Nanobody variants against RecX

The target is regulatory protein RecX from unclassified Queuovirinae: MFKTSRDSILYFANQPAGYIAVRKFLKEDVQSALDKMERQGFIKKEYENLSEICYKATRHGKAEFITLQIKRRLALGWDVSKLEAELSLLSTDRIK

The starting nanobody, numbered sequentially along its chain, is: EVQLVESGGGLVQAGGSLRLSCVASGIDISSNSMAWYRQPPGNERDWVATIIRKVKFYADSVKGRFTVSRDNAKNTLYLQMNSLEPEDTATYYCWDSDNDIWGQGTLVTVSS

Modelled complex:
Amino acid sequence: MFKTSRDSILYFANQPAGYIAVRKFLKEDVQSALDKMERQGFIKKEYENLSEICYKATRHGKAEFITLQIKRRLALGWDVSKLEAELSLLSTDRIK
Amino acid sequence: EVQLVESGGGLVQAGGSLRLSCVASGIDISSNSMAWYRQPPGNERDWVATIIRKVKFYADSVKGRFTVSRDNAKNTLYLQMNSLEPEDTATYYCWDSDNDIWGQGTLVTVSS
């Protein structure tokens, strides 16, 4: 048995064609982790059919993943200006 | 010792306002992803708001009414709550997402 990490869920949900598909009734601990992350606003159910539930990252989840990438690059002394620009484009405070 | 300490909760009438504070000690929160959560009586902890650098995110139920902010000089996270409703009644928690550290919570009770 293994645990689904928050970072792994964020990673897969934020790929360009990415979503997380979970077979219904397969593993309680995986579904519990996904439910928690949905309540935390990181992912949202995209669709559900008879066999699976599919999730995609929210704008909040995308921002969290970009922040993880920024921290990794800063630890290496690498430029983060592109990632910071991406992060600021996700702001909901500006217009809506 | 590393801690997050919430304060500013209390009893307020519907339509009122409160400002919650979360003071961090033993850890610098200025560049961390910081969030507010709330736990209504008898319910699970729900996400309220997050601030990452200057970017802010809100749960749909609080958009336009609540504002998250941060004072880096005071190492303090804030939640300004306006137009409070009885369903906002909950214990409010501060969370440092980067370090997975929670505060003890501050109770907000909104009466009609």
């Amino acid at each position: 048995m293994f645990k689904t990490s928050r970072d792994s869920i964020l990673y897969f949900a934020n790929q360009p064609a990415g979503y997380i598909a979970v077979r219904k009734f397969l593993k309680e601990d995986v579904q519990s982790a996904l439910d928690k992350m949905e309540r935390q606003g990181f992912i949202k159910k995209e669709y559900e059919n008879l066999s699976e539930i599919c999730y995609k990252a929210t704008r909040h989840g995308k921002a969290e993943f970009i922040t993880l990438q920024i921290k990794r690059r800063l630890a290496l002394g690498w430029d983060v200006s592109k990632l910071e620009a991406e992060l600021s484009l996700l702001s909901t405070d500006r217009i809506k | 010792e590393v801690q997050l300490v919430e304060s500013g909760g209390g009893l307020v009438q519907a339509g009122g306002s409160l400002r919650l504070s979360c003071v961090a000690s033993g850890i610098d929160i200025s560049s961390n992803s910081m969030a507010w959560y709330r736990q209504p009586p008898g319910n699970e902890r729900d996400w309220v708001a997050t601030i990452i650098r200057k970017v802010k995110f809100y749960a749909d139920s609080v958009k336009g009414r609540f504002t998250v902010s941060r004072d880096n000089a005071k190492n303090t996270l804030y939640l300004q709550m306006n137009s409070l409703e009885p369903e906002d009644t909950a214990t409010y928690y501060c969370w440092d997402s980067d370090n997975d550290i929670w505060g003890q919570g501050t109770l907000v009770t909104v009466s009609s």

No binding was measured, and every structure and outcome here is a computer prediction.

1. S33N+F57D replaces a CDR1 serine that hydrogen-bonds to target E64 and a CDR2 phenylalanine that rests against target R59, H60 and A63. How does this change affinity for the target? Prediction: It probably lowers it, so the starting design remains the current lead. No reliable binding pose emerges. A small, charged aspartate may cover that patch poorly compared with an aromatic ring, though S33N could also contribute.

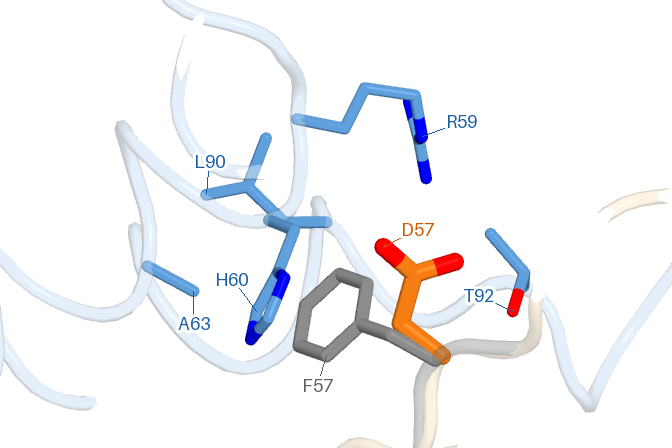
F57D is overlaid on the earlier design's pose near target R59, H60 and A63, with the old side chain gray, the new one orange and target residues blue. Each close-up shows one of several predicted models, with close polar atoms joined by dashes; only those that persist from model to model count as bonds in the text.

2. R53F+V55L+F57A alters CDR2, where R53 touches target L87, V55 touches L87 and S91, and F57 covers R59, H60 and A63. Is this variant going to bind worse? Prediction: Yes, worse, and the current lead stays. The model cannot place the variant with confidence. Trimming F57 to alanine plausibly leaves a gap, but the mutations are not tested separately here.

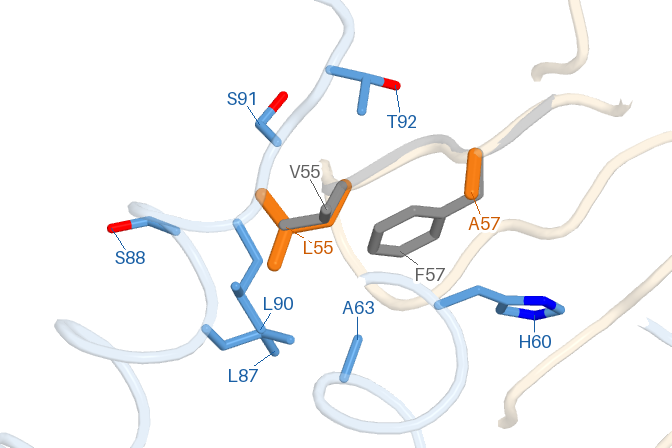
V55L and F57A are overlaid on the earlier pose near target H60, A63, L87 and S91.

3. V55A+F57W shrinks the valine against target L87 and S91 and enlarges the ring against R59, H60 and A63. Is this variant a poorer binder than the current lead? Prediction: Yes, a poorer binder, and it is set aside. Its position on the target is uncertain. Alanine may offer too little surface, or tryptophan may be too bulky for the space phenylalanine fills.

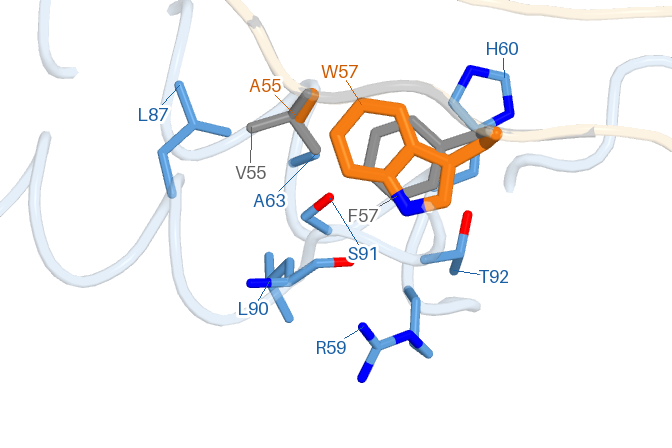
F57W and V55A are overlaid on the earlier pose beside target R59, H60, A63, L87 and S91.

4. S97K replaces a CDR3 serine that only grazes target R6 and E64. Does it leave the target bound more firmly? Prediction: Yes, more firmly, and this variant becomes the current lead. K97 forms a salt bridge with E64, probably because its long, positive side chain reaches an acid that serine hardly could. That appears to outweigh the loss of the S33 hydrogen bond to E64, the I52 contact with target A63 and the R53 contact with target L87.

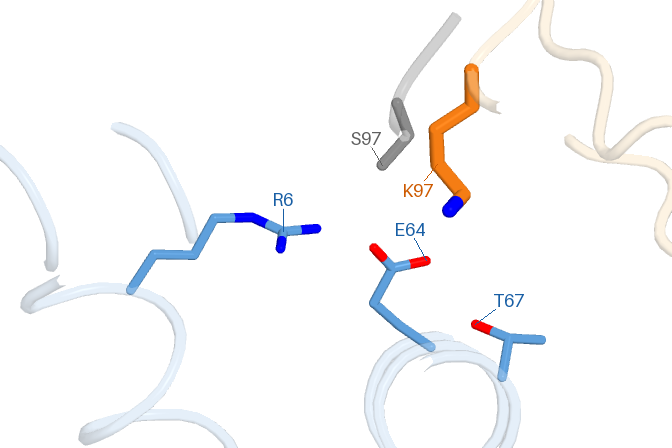
S97K is shown with target R6, E64 and T67.

5. T50G+R53S changes CDR2 at a threonine that lies against target H60 and hydrogen-bonds to it, and at an arginine that now pairs with target E84. Is this an upgrade? Prediction: No, a large downgrade, so the current lead holds. No dependable pose is found. Glycine has no side chain to offer H60 and serine has no charge for E84, so either loss could matter.

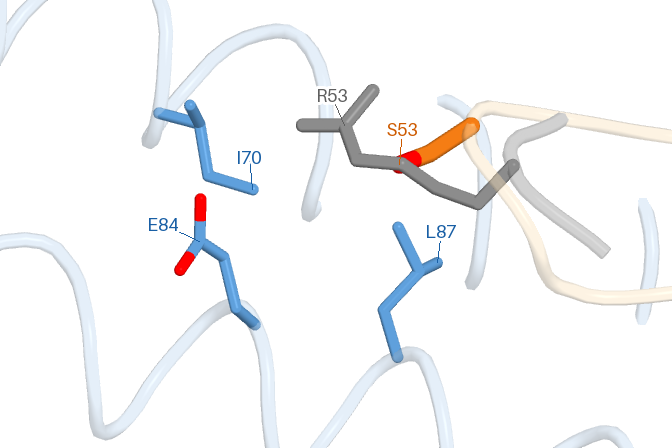
R53S is shown near target I70, E84 and L87.

6. F57Q+K97M replaces the ring against target R59, H60, A63 and L90, along with the lysine paired with E64. Would dropping this variant mean missing a better binder? Prediction: No, binding declines sharply, and it is dropped. The model settles on no clear arrangement. Methionine cannot form the salt bridge, and glutamine lacks a broad nonpolar face, which together could explain the decline.

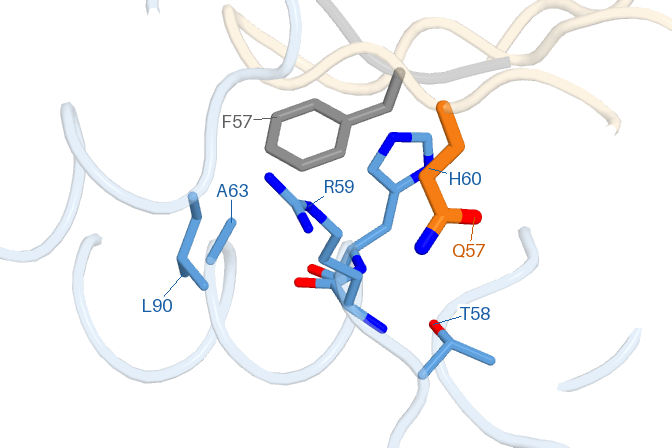
F57Q is shown beside target R59, H60, A63 and L90.

7. I52L+R53V+K97L changes a CDR2 isoleucine touching target T67 and L87, plus the residues paired with target E84 and E64. How does this change affinity? Prediction: It probably lowers it greatly, leaving the current lead in place. The pose is again unreliable. Swapping positive side chains for hydrocarbons may leave the target's acids without partners, although the altered shape at position 52 could also count.

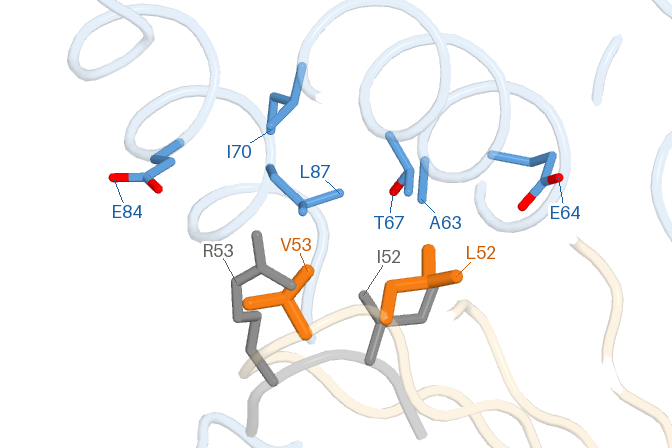
I52L and R53V are shown near target T67, E84 and L87.

8. S33W+V55L enlarges a CDR1 serine that now has no lasting target contact and a valine that touches target L90 and S91. Is this variant going to bind worse? Prediction: No, better, and both mutations enter the current lead. W33 spreads across target F42, H60, A63, E64 and T67, while L55 reaches L87 as well as L90 and S91. The broad tryptophan ring probably fills space that serine leaves empty, but this pair alone cannot divide the credit.

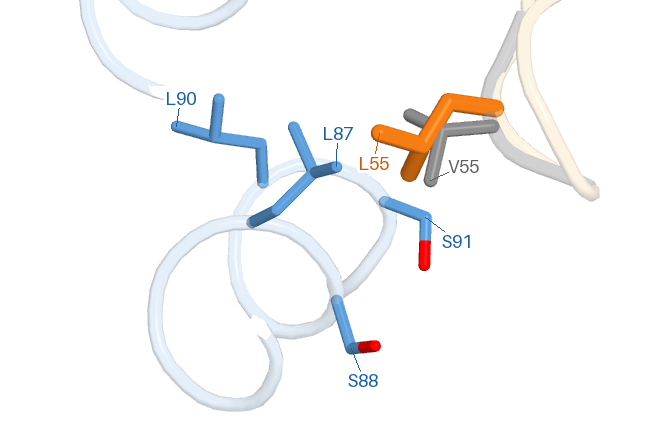
V55L is shown with target L87, S88, L90 and S91.

9. K54G removes a CDR2 side chain that makes no consistent contact with the target. Is this variant a poorer binder than the current lead? Prediction: Yes, a poorer binder, so K54 stays. G54 also makes no consistent contact, and neighboring L55 gains one with target S88. The contacts do not explain the decline, though glycine might make the loop too flexible.

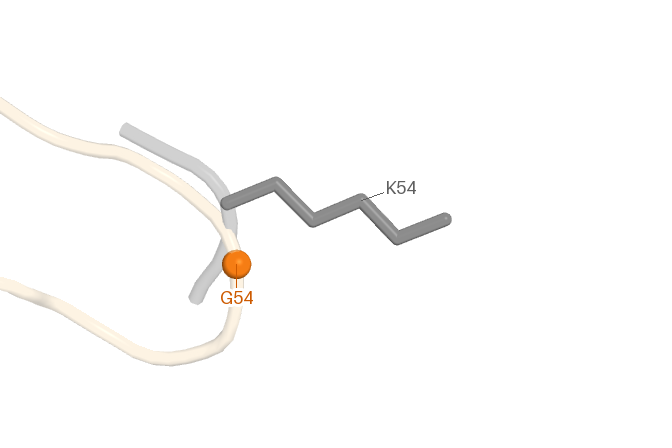
K54G is shown with no target residue close enough to draw.

10. W33K+T50Q replaces the tryptophan covering target F42, H60, A63, E64 and T67, and the threonine hydrogen-bonded to H60. Does it leave the target bound more firmly? Prediction: No, far less firmly, and the current lead is unchanged. The model finds no trustworthy pose. Lysine could in principle pair with E64 but lacks the flat surface of tryptophan, and glutamine may be too long for the spot beside H60.

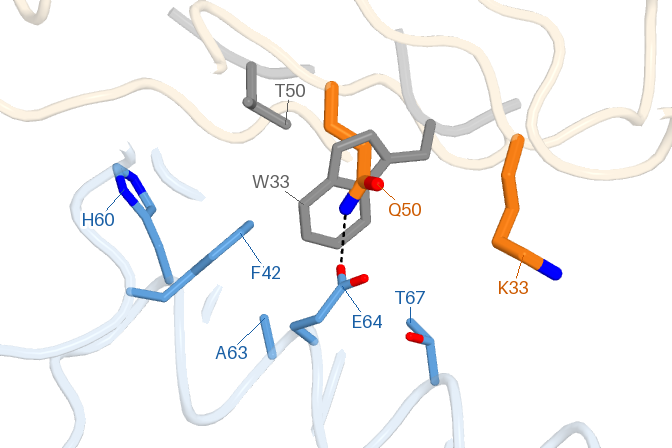
W33K and T50Q are shown with target F42, H60, A63, E64 and T67.

11. T50L+I52T+L55R alters the threonine bonded to target H60, an isoleucine now just brushing T67, and the leucine against L87, L90 and S91. Is this an upgrade? Prediction: No, a steep downgrade, and none of it is kept. How the variant would sit is unclear. Leucine cannot supply the side-chain hydrogen bond to H60, and arginine brings charge to a leucine-rich patch, so more than one cause is plausible.

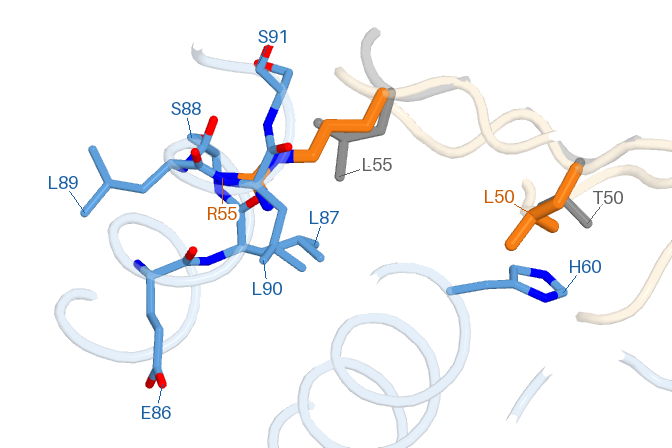
L55R and T50L are overlaid on the earlier pose near target H60, L87, L90 and S91.

12. R53K+K56T+D100N changes an arginine that pairs with target E84 and touches L87, a CDR2 lysine that skims R59, and a CDR3 aspartate with no stable contact. Would dropping this variant mean missing a better binder? Prediction: Yes, it binds better and becomes the current lead. T56 makes a backbone hydrogen bond with R59, while neither K53 nor N100 holds a lasting contact, so the E84 bridge seems dispensable. The new bond may help, as may removing positive charge near R59, but no mutation is isolated here.

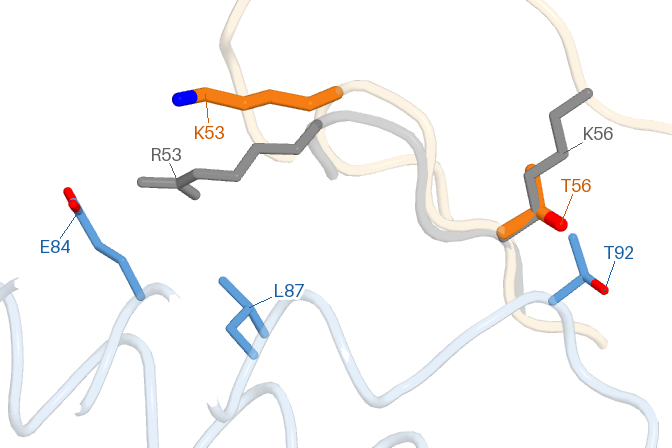
K56T and R53K are shown with target E84, L87 and T92.

13. L55Y puts a large aromatic side chain where leucine now meets target L87 and S91. How does this change affinity? Prediction: It probably lowers it a great deal, so L55 is retained. Y55 touches L87, S88 and S91, and salt bridges appear from binder E44, K53 and D98 to target R39, E84 and K71, respectively. These added contacts do not account for the result, although tyrosine may simply be too bulky here.

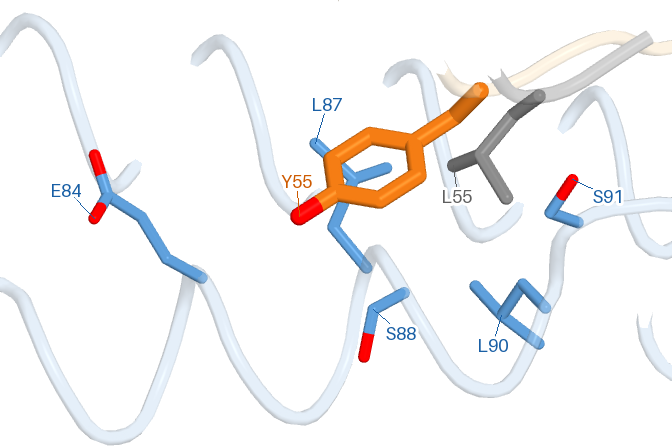
L55Y is shown with target E84, L87, S88, L90 and S91.

14. L55M+T56S replaces the leucine against target L87 and S91 and the threonine with a backbone hydrogen bond to R59. Is this variant going to bind worse? Prediction: Yes, worse, and the current lead stands. M55 keeps the leucine's contacts and adds S88, but S56 loses the R59 bond and only brushes target T92. That loss is a possible cause, as is the greater flexibility of methionine.

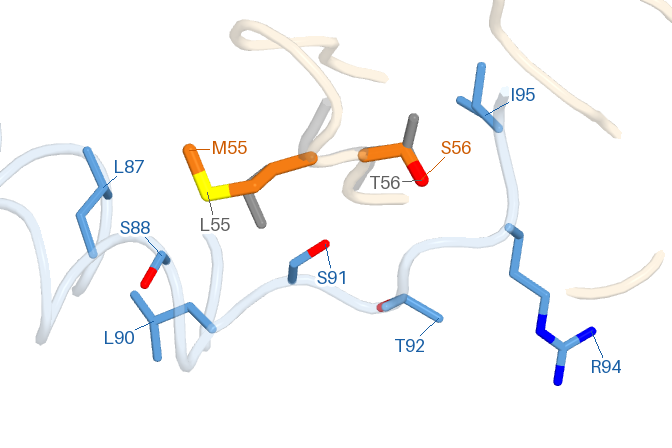
L55M and T56S are shown near target L87, S88, S91 and T92.

15. L55V+T56K restores the starting residues at the positions that contact target L87 and S91 and bond to R59. Is this variant a poorer binder than the current lead? Prediction: Yes, a poorer binder, so neither reversal is kept. V55 touches S88 and S91, and binder I52 takes up contact with L87. K56 makes backbone hydrogen bonds with target T92 in place of R59, perhaps reflecting a less favorable seating of the loop.

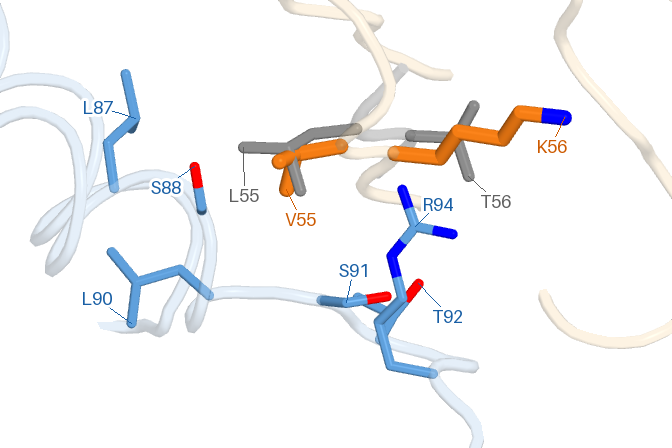
L55V and T56K are shown near target L87, S88, S91 and T92.

16. I52P+F57W replaces an isoleucine now in faint contact with target A63 and the phenylalanine against R59, H60 and A63. Does it leave the target bound more firmly? Prediction: No, much less firmly, and the current lead remains. No convincing pose results. Proline may distort CDR2, and tryptophan may crowd the site, as suspected in variant 3.

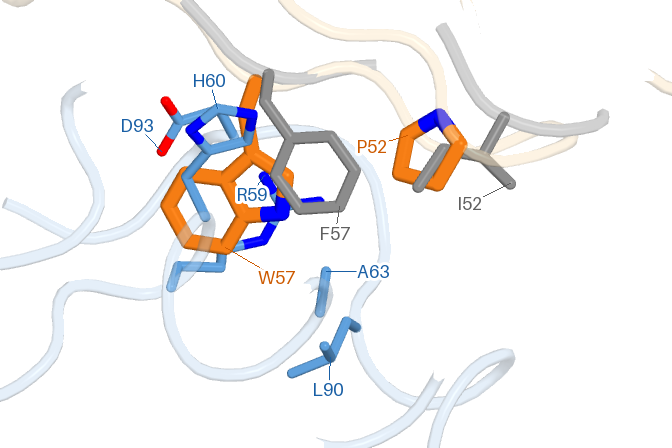
F57W and I52P are overlaid on the earlier pose near target R59, H60 and A63.

17. T56H replaces only the threonine that makes a backbone hydrogen bond with target R59. Is this an upgrade? Prediction: No, a major downgrade, so T56 stays. H56 instead bonds backbone to backbone with target D93. Serine, lysine and histidine all lack the R59 bond, suggesting that the compact, branched threonine helps set the local geometry.

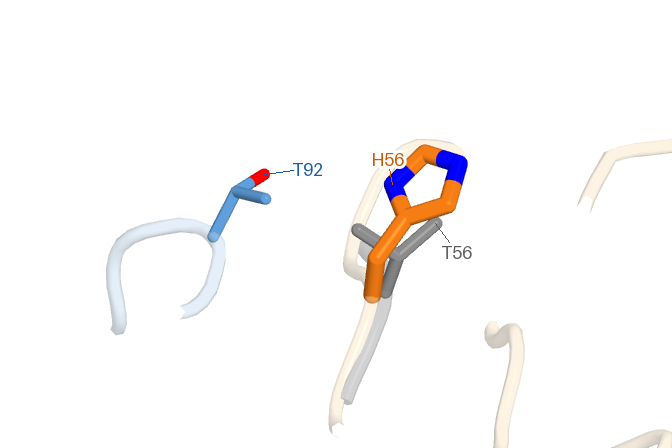
T56H is shown beside target T92.

18. W33F+L55D shrinks the ring spanning target F42, H60, A63, E64 and T67 and places an acid where leucine meets L87 and S91. Would dropping this variant mean missing a better binder? Prediction: No, binding falls steeply, and it is discarded. F33 retains only F42, D55 touches S88 and S91 but not L87, and binder framework D60 loses its salt bridge to target K44. Reduced aromatic coverage and a charge beside nonpolar surface could both contribute.

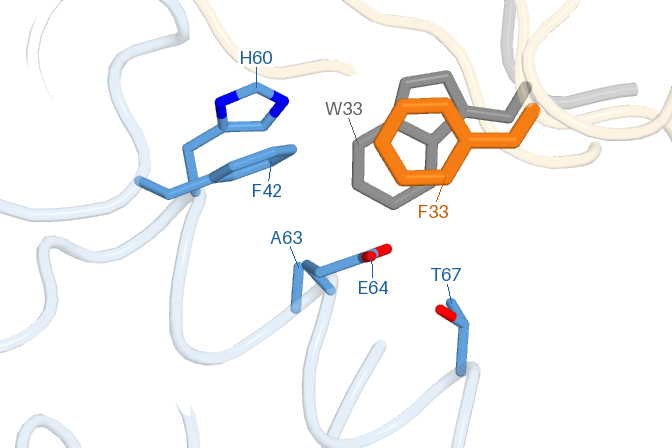
W33F is shown with target F42, H60, A63, E64 and T67.

19. L55V alone shortens the side chain against target L87 and S91. How does this change affinity? Prediction: It probably leaves it about unchanged, and the current lead keeps L55. V55 touches target S88 and L90, while binder I52 picks up L87, which may compensate. This points to T56K as the costly mutation in variant 15 and suggests, from a later background, that S33W matters more than V55L in variant 8.

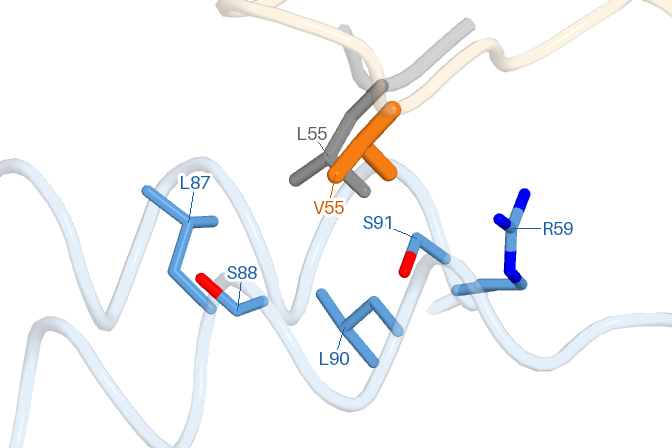
L55V is shown with target R59, L87, S88, L90 and S91.

The best design overall is variant 12, carrying S33W+R53K+V55L+K56T+S97K+D100N. It has a confidently modelled interface and is predicted to bind far better than the starting nanobody.

Its sequence is: EVQLVESGGGLVQAGGSLRLSCVASGIDISSNWMAWYRQPPGNERDWVATIIKKLTFYADSVKGRFTVSRDNAKNTLYLQMNSLEPEDTATYYCWDKDNNIWGQGTLVTVSS

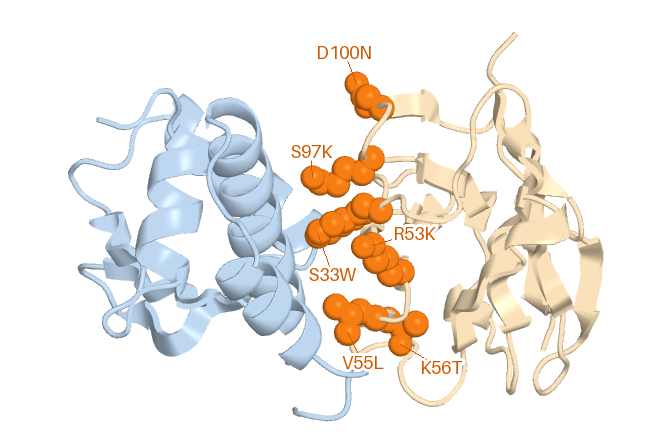
The whole final complex shows the target in pale blue and the binder in pale orange, with side chains that differ from the start as orange spheres.

Against RecX, the predictions favor broad aromatic coverage of the surface around target H60 and A63. Binder W33 spans this patch and reaches F42, E64 and T67, while F57 covers the R59 side and the small, polar T50 hydrogen-bonds to H60. Every variant replacing W33, T50 or F57 is predicted to bind worse, though each also carries other mutations.

The predictions also favor a positive side chain at binder position 97 to pair with target E64, threonine at 56 for the backbone bond with R59, and a modest aliphatic residue, leucine or valine, at 55 near target L87, L90 and S91. The unchanged framework completes the modelled interface. Binder E44 lies against target R39, binder D46 and D60 form salt bridges with target R39 and K44, and binder W47 bonds to the R39 backbone while resting on Q40, G41 and H60.

The clearest things to avoid, on these predictions, are glycine at binder position 54, tyrosine at 55, and histidine or lysine at 56. Charge at 55, a nonpolar residue at 97 and replacements for I52 also look unfavorable, but appear only in combinations. Extra contacts alone, even salt bridges, do not ensure stronger predicted binding.